The target is a MafI family immunity protein from Oscillatoriaceae.

Target sequence: MLNYKIVENKLNNALSLAEGMLPKEYIDMVRSDIEQGGEWVLAFETLCDCLIDQNLPISQQFYEILTEIASLLNLKDRHRLEMLKPLVSRQ

Starting nanobody, numbered sequentially along its chain: QVQLVESGGGLVRTGGSLRLSCAASGSLSSSNAVKWYRQAPGLQREWIATILNPRLIRYASSVEGRFTGSRENEETVYLYLNNLEPEDTAVYYCEVFRFSDKKSYWGQGTQVTVSS

Co-folded model of the target and the binder:
Amino acid sequence: MLNYKIVENKLNNALSLAEGMLPKEYIDMVRSDIEQGGEWVLAFETLCDCLIDQNLPISQQFYEILTEIASLLNLKDRHRLEMLKPLVSRQ
Amino acid sequence: QVQLVESGGGLVRTGGSLRLSCAASGSLSSSNAVKWYRQAPGLQREWIATILNPRLIRYASSVEGRFTGSRENEETVYLYLNNLEPEDTAVYYCEVFRFSDKKSYWGQGTQVTVSS
Repeated sequence: MLNYKIVENKLNNALSLAEGMLPKEYIDMVRSDIEQGGEWVLAFETLCDCLIDQNLPISQQFYEILTEIASLLNLKDRHRLEMLKPLVSRQ
Repeated sequence: QVQLVESGGGLVRTGGSLRLSCAASGSLSSSNAVKWYRQAPGLQREWIATILNPRLIRYASSVEGRFTGSRENEETVYLYLNNLEPEDTAVYYCEVFRFSDKKSYWGQGTQVTVSS
């Protein structure tokens, strides 16, 4: 019994942290993917790709949340997380 | 109401190419994002491409390097399918997410059939 509410909660938290970093239009699109039931992998990967494209610093907390989502989704490919790691603020 | 029409599907041999189009029957002059999906019989719908802007186009790993998306103008988006294989056989759909109203619009699909 997968508790999809845990995954959705983590994704919405990550999306909230991305507000102010990404154009609002992209935030709205990712939110729509989350709400369309079962598009969680697409939403997560889209969010990561948008963050990589913006190339702005992200907090350690934000990176940890993204890492947790990848684990909850059982994603084996860590390429996006590897591309995000250099953006993590050391402060 | 905006209606989308996919076209350009058809029957093609392995190794062949097709150009799919996604065109609006109404105005899409507002900013939007386009996604392409496909669905083969008995399988779940598969995301294959997202066109966010001219410089940010994403592809699923299953099609990367073979498919190319582009936006021709505000009303028309293309998906070029190259090096087609029988497993590419599916109905292809476009979805437009219009930023102004935060709604998705879907077309009816266009059939692509790749013969051996």

The structures and binding effects described here, however plausible, are computed rather than measured.

Round 1 changes the binder's Ser30 to Gly and Phe97 to Tyr, after which it is predicted to bind much less tightly than the starting design, our first template. Ser30, in CDR1, has no steady contact, while Phe97, in CDR3, rests against target Asp28, Met29 and Ser32. The variant cannot be placed reliably on the target, so the effects of the added hydroxyl and the more flexible glycine are unclear. The template stays.

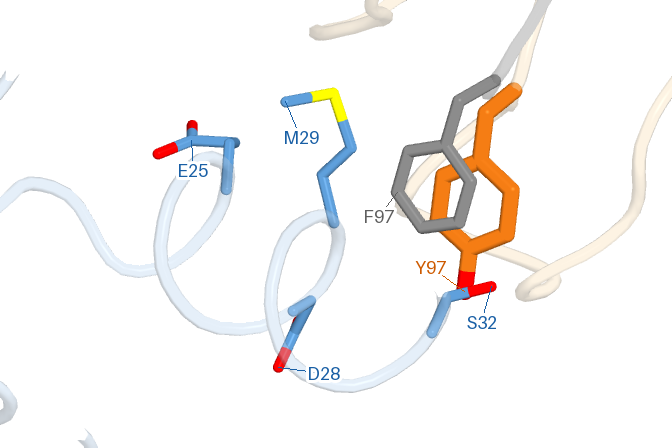
Phe97 to Tyr near target Asp28, Met29 and Ser32, with the old side chain gray, the new one orange and target residues blue. In every panel, a dashed line is a polar contact in that particular model; the description keeps to bonds found in a majority of the models.

In round 2, the variant with Val34 to Ala, Phe97 to Tyr and Lys102 to Arg is modelled to engage the target far less strongly than the template. Val34 has no steady contact, but Lys102 forms a salt bridge with target Asp28, close to the target's like-charged Lys24. Arginine keeps that charge in a different shape. No dependable complex emerges to show which change matters, and all are dropped.

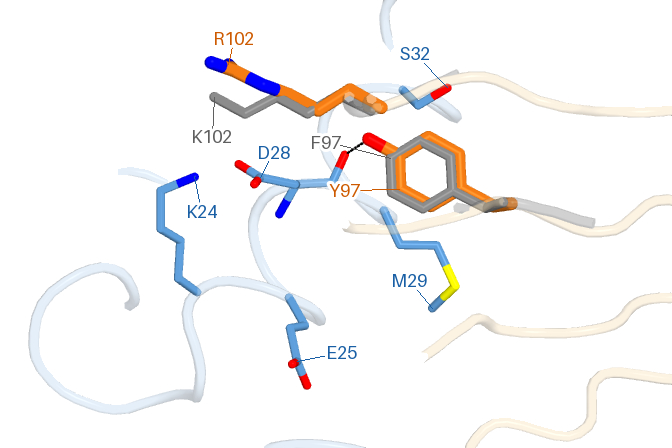
Phe97 to Tyr and Lys102 to Arg, near target Lys24, Asp28, Met29 and Ser32.

Round 3 pairs Phe97 to Tyr with Phe99 to Gly, and the variant loses predicted affinity. The binder shifts: Tyr97 leaves target Met29 and reaches Arg31 and Glu35, while Gly99 has no ring to lay against target Glu25. Binder Asn53 also loses its hydrogen bond to target Tyr26. New contacts from CDR1 apparently do not compensate, and the template stands.

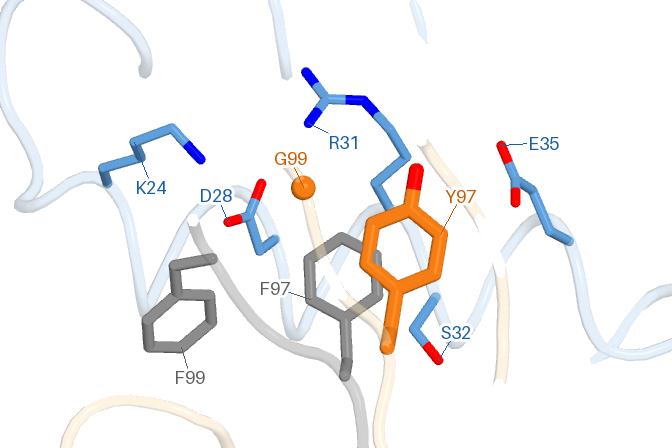
Phe97 to Tyr and Phe99 to Gly near target Asp28, Arg31 and Glu35, with the old binder laid onto the new pose.

Following Arg58 to Lys and Phe97 to Met in round 4, the binder is expected to bind much less tightly. Arg58, in CDR2, hydrogen-bonds to target Thr46 and pairs with Asp49. Lysine keeps the charge but lacks arginine's broad hydrogen-bonding head, and methionine gives up an aromatic ring. Either could explain why the variant finds no convincing fit, and neither is kept.

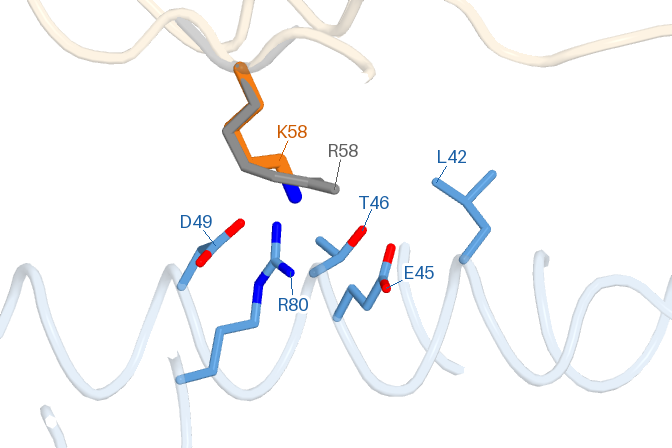
Arg58 to Lys, laid onto the earlier pose near target Thr46, Asp49 and Arg80.

Round 5's variant, Arg98 to Asp with Lys102 to Arg, is computed to engage the target far less strongly. Arg98 has no steady partner, so the only direct pairing altered is that of Lys102 with target Asp28. The new arrangement is too uncertain to explain the loss, and the template remains.

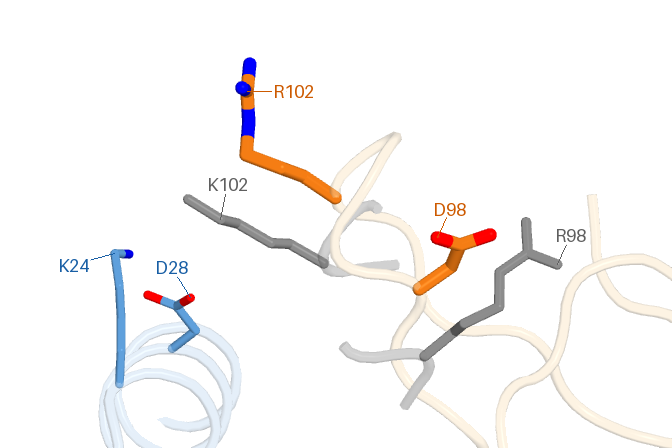
Lys102 to Arg and Arg98 to Asp, laid onto the earlier pose near target Lys24 and Asp28.

Round 6 combines Pro54 to Ser, Leu56 to Phe and Phe97 to Tyr, and the variant gains a great deal of predicted affinity. Where Leu56 meets only target Asp53, Phe56 lies against Tyr26, Met29, Asp49, Cys50 and Asp53. The binder shifts, and Tyr97 settles against target Ser32, Glu35 and Gln36, hydrogen-bonding to Glu35. Binder Lys35 trades its packing against target Met29 for a hydrogen bond to Gln36, while binder Ala33 and Thr50 move onto that methionine. Position 54 has no steady contact either way.

Since Tyr97 also appears in earlier losses, the likeliest driver is Phe56, whose ring suits aromatic and sulfur-containing neighbors, although no change is isolated. All three enter the new template.

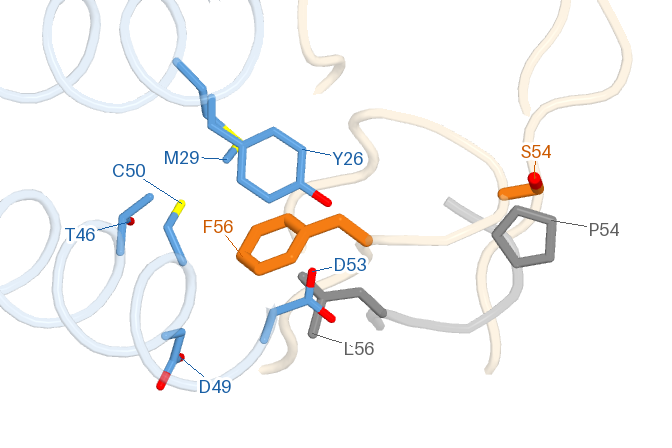
Leu56 to Phe and Pro54 to Ser, with target Tyr26, Met29, Asp49, Cys50 and Asp53.

After Ala33 to Leu and Lys35 to Asp in round 7, the binder is predicted to bind much less tightly than this template. Ala33 touches target Met29, and Lys35 forms a salt bridge with target Asp33. Leucine may crowd the methionine, and aspartate would set one acid against another, though there is no trustworthy structure to confirm this. Both are discarded.

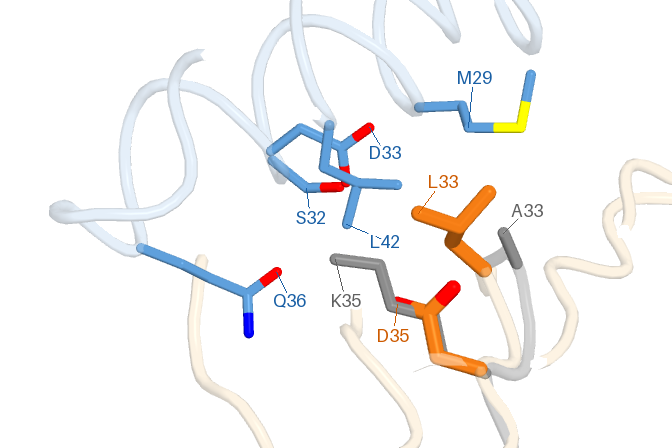
Lys35 to Asp and Ala33 to Leu, laid onto the earlier pose near target Met29, Asp33 and Gln36.

In round 8, the Ser31 to Gln and Tyr97 to Lys variant is modelled to engage far less strongly. Ser31 has no steady contact, so suspicion falls on losing Tyr97's ring and its hydrogen bond to target Glu35. Although lysine's charge complements the nearby acids, the variant has no clear placement and is set aside.

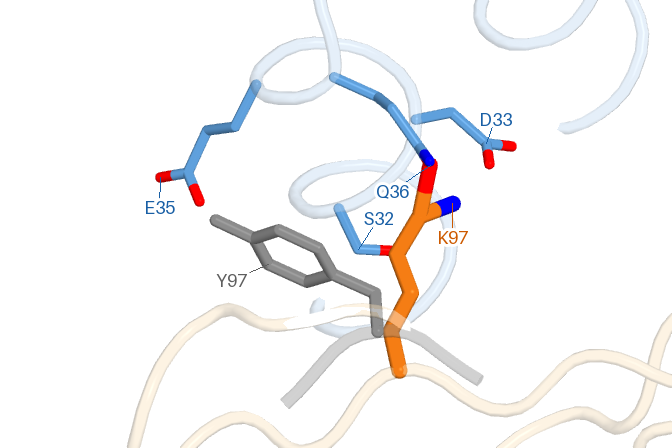
Tyr97 to Lys near target Ser32, Asp33, Glu35 and Gln36.

Round 9 brings Lys35 to Met and Arg58 to Trp, and predicted affinity falls sharply. In the template, Lys35 pairs with target Asp33, and Arg58 with target Glu45 and Asp49. Neutral replacements cannot make these salt bridges, which plausibly explains why no reliable complex is found. The template keeps both charges.

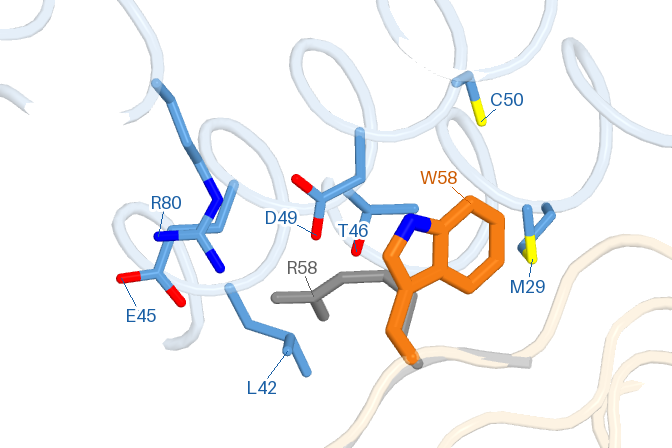
Arg58 to Trp, laid onto the earlier pose near target Glu45, Thr46 and Asp49.

Following Ala33 to Val and Tyr97 to Arg in round 10, the binder is expected to bind about as tightly as the template. Val33 still touches target Met29. Arg97 gives up target Glu35 but hydrogen-bonds to Ser32 and forms salt bridges with Asp33 and Glu39. Meanwhile, binder Lys35 and Glu95 lose their hydrogen bonds to target Gln36. Gains and losses seem to cancel, and the template is unchanged.

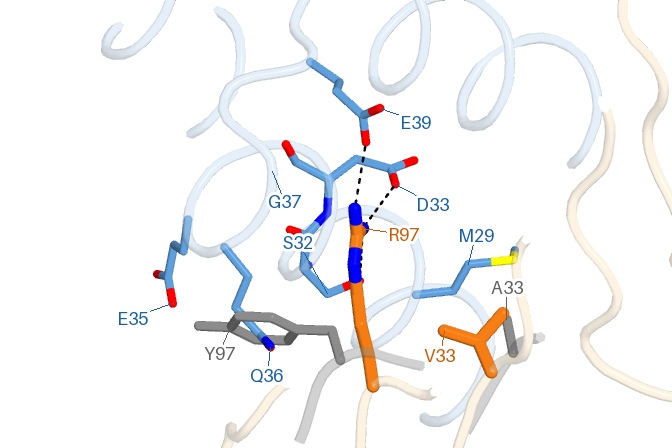
Tyr97 to Arg and Ala33 to Val, near target Met29, Ser32, Asp33 and Glu39.

Round 11's variant, Thr50 to Tyr with Phe99 to Tyr, is computed to engage far less strongly. Thr50 sits against target Met29, where a large ring may not fit. Phe99 now covers target Asp28, Arg31, Ser32 and Glu35, and an added hydroxyl could disturb that packing. No credible structure distinguishes these possibilities, and neither change is retained.

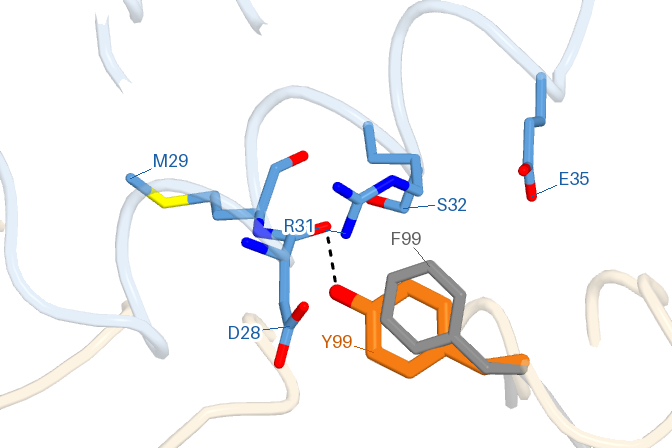
Phe99 to Tyr near target Asp28, Arg31, Ser32 and Glu35.

Round 12 changes Ile57 to Lys and Arg98 to Glu, and the variant gains predicted affinity. Neither position steadily touches the target before or after, so contacts do not explain the gain. Both lie between interface residues and might influence how their loops sit. The pair joins the template.

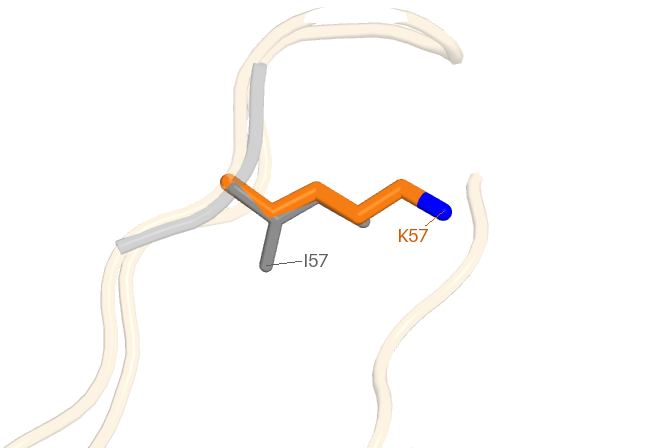
Ile57 to Lys, with no target residue close enough to be drawn.

With Ser30 to Met and Phe56 to Asn in round 13, the binder is predicted to bind much less tightly. Ser30 only grazes target Glu25, whereas Phe56 covers the patch around target Tyr26, Met29 and Cys50. A small polar amide probably cannot replace that nonpolar surface. The variant has no reliable placement and is dropped.

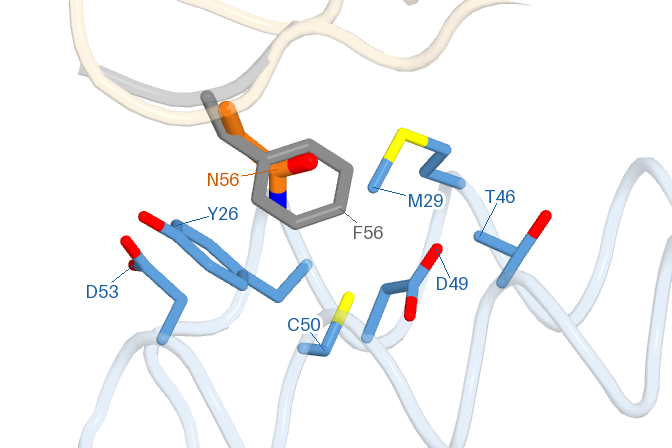
Phe56 to Asn, laid onto the earlier pose near target Tyr26, Met29 and Cys50.

In round 14, the variant carrying Ala33 to Pro, Phe56 to Lys and Phe99 to Tyr is modelled to engage far less strongly. Lysine could in principle pair with target Asp49 or Asp53, but it sacrifices the ring's packing, and proline may distort the binder's backbone beside target Met29. With the complex unresolved, no single change can be blamed. The template stays.

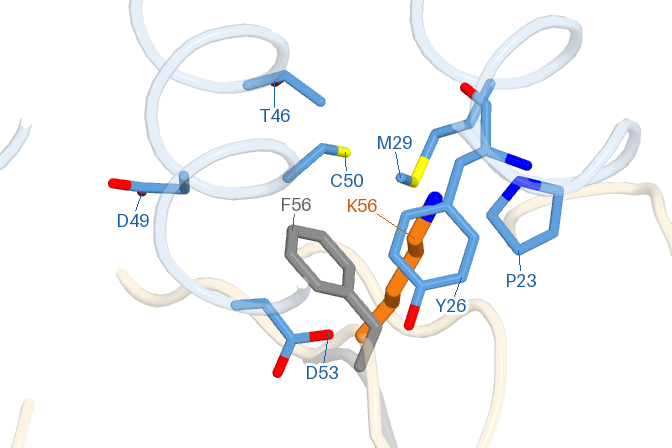
Phe56 to Lys, laid onto the earlier pose near target Tyr26, Met29, Asp49 and Asp53.

Round 15 combines Ser30 to Asp, Phe56 to Tyr and Arg58 to Asn, and the variant loses much of its predicted affinity. Asparagine cannot keep Arg58's salt bridges, Asp30 would bring an acid near target Glu25, and Tyr56 might bury a hydroxyl. These remain inferences, since the binder's position is uncertain. None is carried forward.

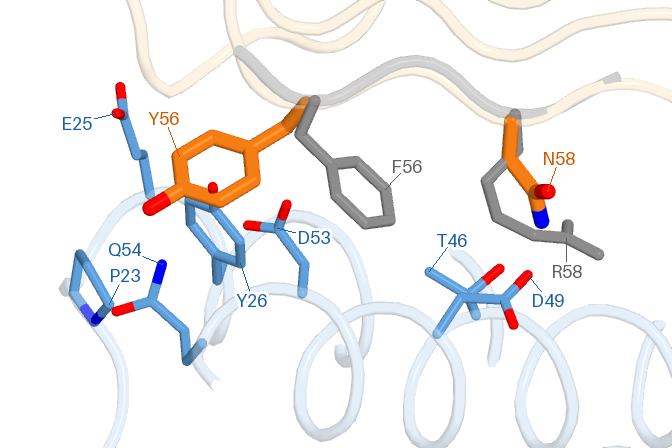
Phe56 to Tyr and Arg58 to Asn, laid onto the earlier pose near target Tyr26, Thr46, Asp49 and Asp53.

Following Ser31 to Tyr and Thr50 to Ser in round 16, the binder is expected to bind more tightly. Tyr31 makes no steady contact, and Ser50 only brushes target Met29, against which threonine packs. The new contacts come from binder Asn32, which hydrogen-bonds to the backbone of target Glu25 and Met29 and leans on Asp28. One or both changes may let CDR1 settle closer, and both enter the template.

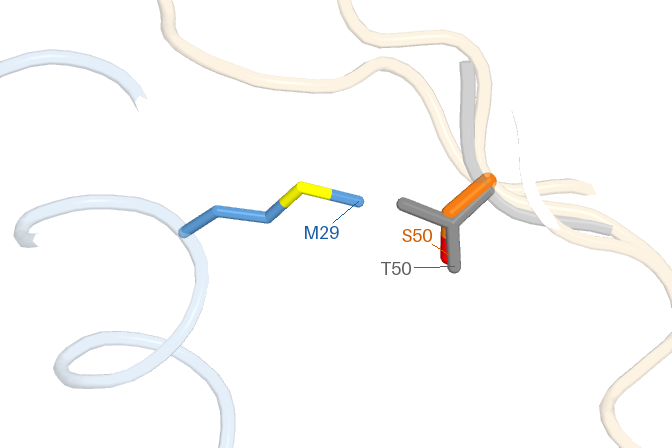
Thr50 to Ser beside target Met29.

Round 17's variant, Tyr97 to Ile with Phe99 to Tyr, is computed to engage far less strongly. Both positions leave the target helix bearing Ser32 and Glu35 as the binder docks differently. Ile97 meets target Met83, while Tyr99 hydrogen-bonds to target Asp49 and Arg80. These contacts seem a poor substitute for the old ones, and the template stands.

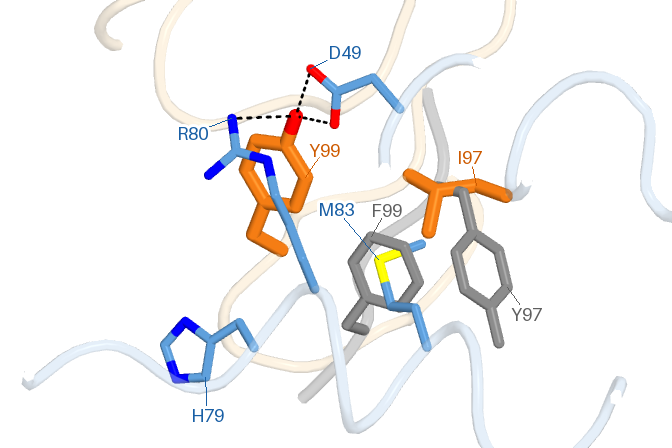
Phe99 to Tyr and Tyr97 to Ile near target Asp49, His79, Arg80 and Met83, with the old binder laid onto the new pose.

Round 18 changes Asn32 to Thr, Ala33 to Val and Phe56 to Met, and predicted affinity drops steeply. Val33 and Met56 reach the same target residues as their predecessors, but Thr32 loses asparagine's hold on the target backbone. Binder Asn53 also loses a hydrogen bond to target Glu25, and Arg58 packs less extensively. The missing bonds are a plausible cause, though flexible methionine may also fill its site less well than a ring. All three are discarded.

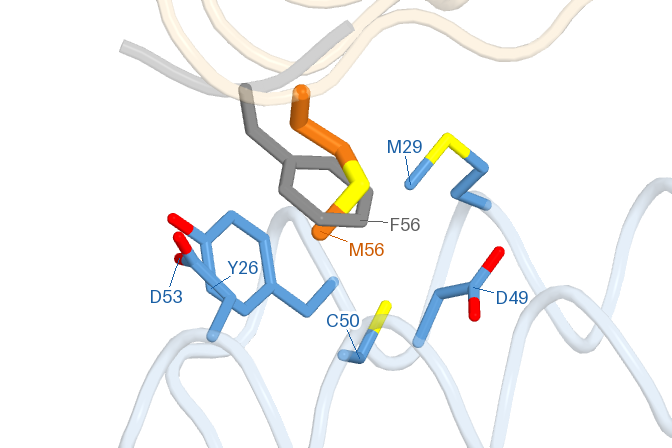
Phe56 to Met near target Tyr26, Met29, Asp49, Cys50 and Asp53.

After Lys102 to Tyr and Ser104 to Gln in round 19, the binder is predicted to bind less tightly. Position 102 only skims target Glu35 either way, and Gln104 keeps serine's hydrogen bond to target Gln36 while adding some packing. The cost may lie elsewhere, as binder Arg58 loses contact with target Met29, and Phe99 with target Glu35. Removing a positive charge near an acidic surface could also contribute. Neither change is kept.

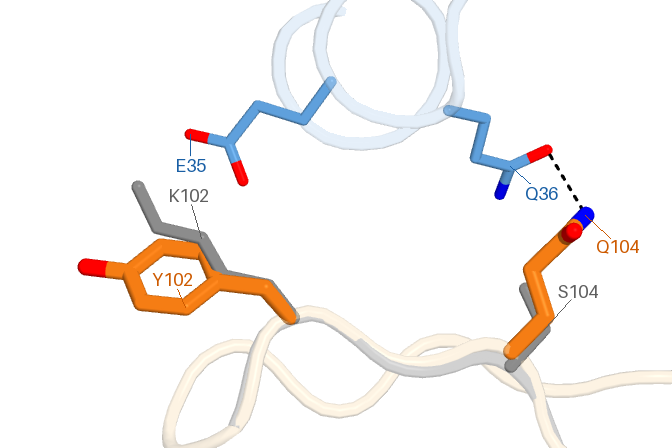
Ser104 to Gln and Lys102 to Tyr, near target Glu35 and Gln36.

The best design overall is the template from round 16, which has a confidently modelled interface and is predicted to bind far better than the start. It carries Ser31 to Tyr, Thr50 to Ser, Pro54 to Ser, Leu56 to Phe, Ile57 to Lys, Phe97 to Tyr and Arg98 to Glu.

Final sequence: QVQLVESGGGLVRTGGSLRLSCAASGSLSSYNAVKWYRQAPGLQREWIASILNSRFKRYASSVEGRFTGSRENEETVYLYLNNLEPEDTAVYYCEVYEFSDKKSYWGQGTQVTVSS

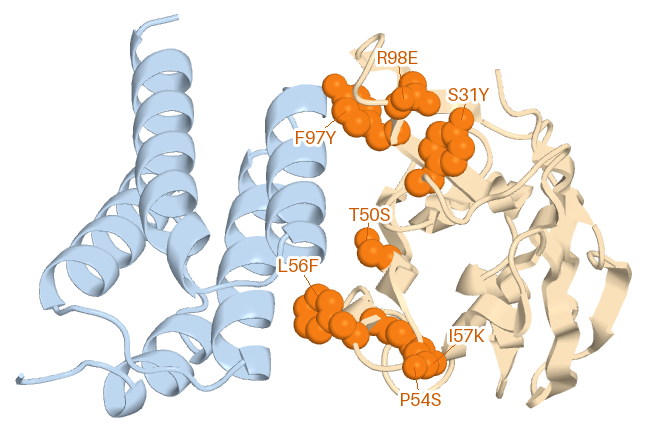
The whole final complex, with the target pale blue, the binder pale orange and side chains that differ from the start as orange spheres.

The predictions favor a binder that meets this acidic, helical surface with well-placed positive charges and aromatic rings. Binder Lys35 pairs with target Asp33, Arg55 with target Asp53, and Arg58 with target Glu45 and Asp49. Phenylalanine at 56 covers the patch around target Tyr26, Met29 and Cys50, phenylalanine at 99 lies along the helix from target Asp28 to Glu35, and framework Trp47 rests on target Leu42. Position 97 suits a large side chain that both packs and hydrogen-bonds: tyrosine, or arginine as tried alongside Val33. Around target Met29, the models prefer small binder residues at 33 and 50, with asparagine at 32 to reach the backbone.

They disfavor removing the charges at 35 and 58, replacing the phenylalanines at 56 and 99, and putting bulky residues at 33 or 50. Because every round combines changes, each of these single-position preferences remains an inference.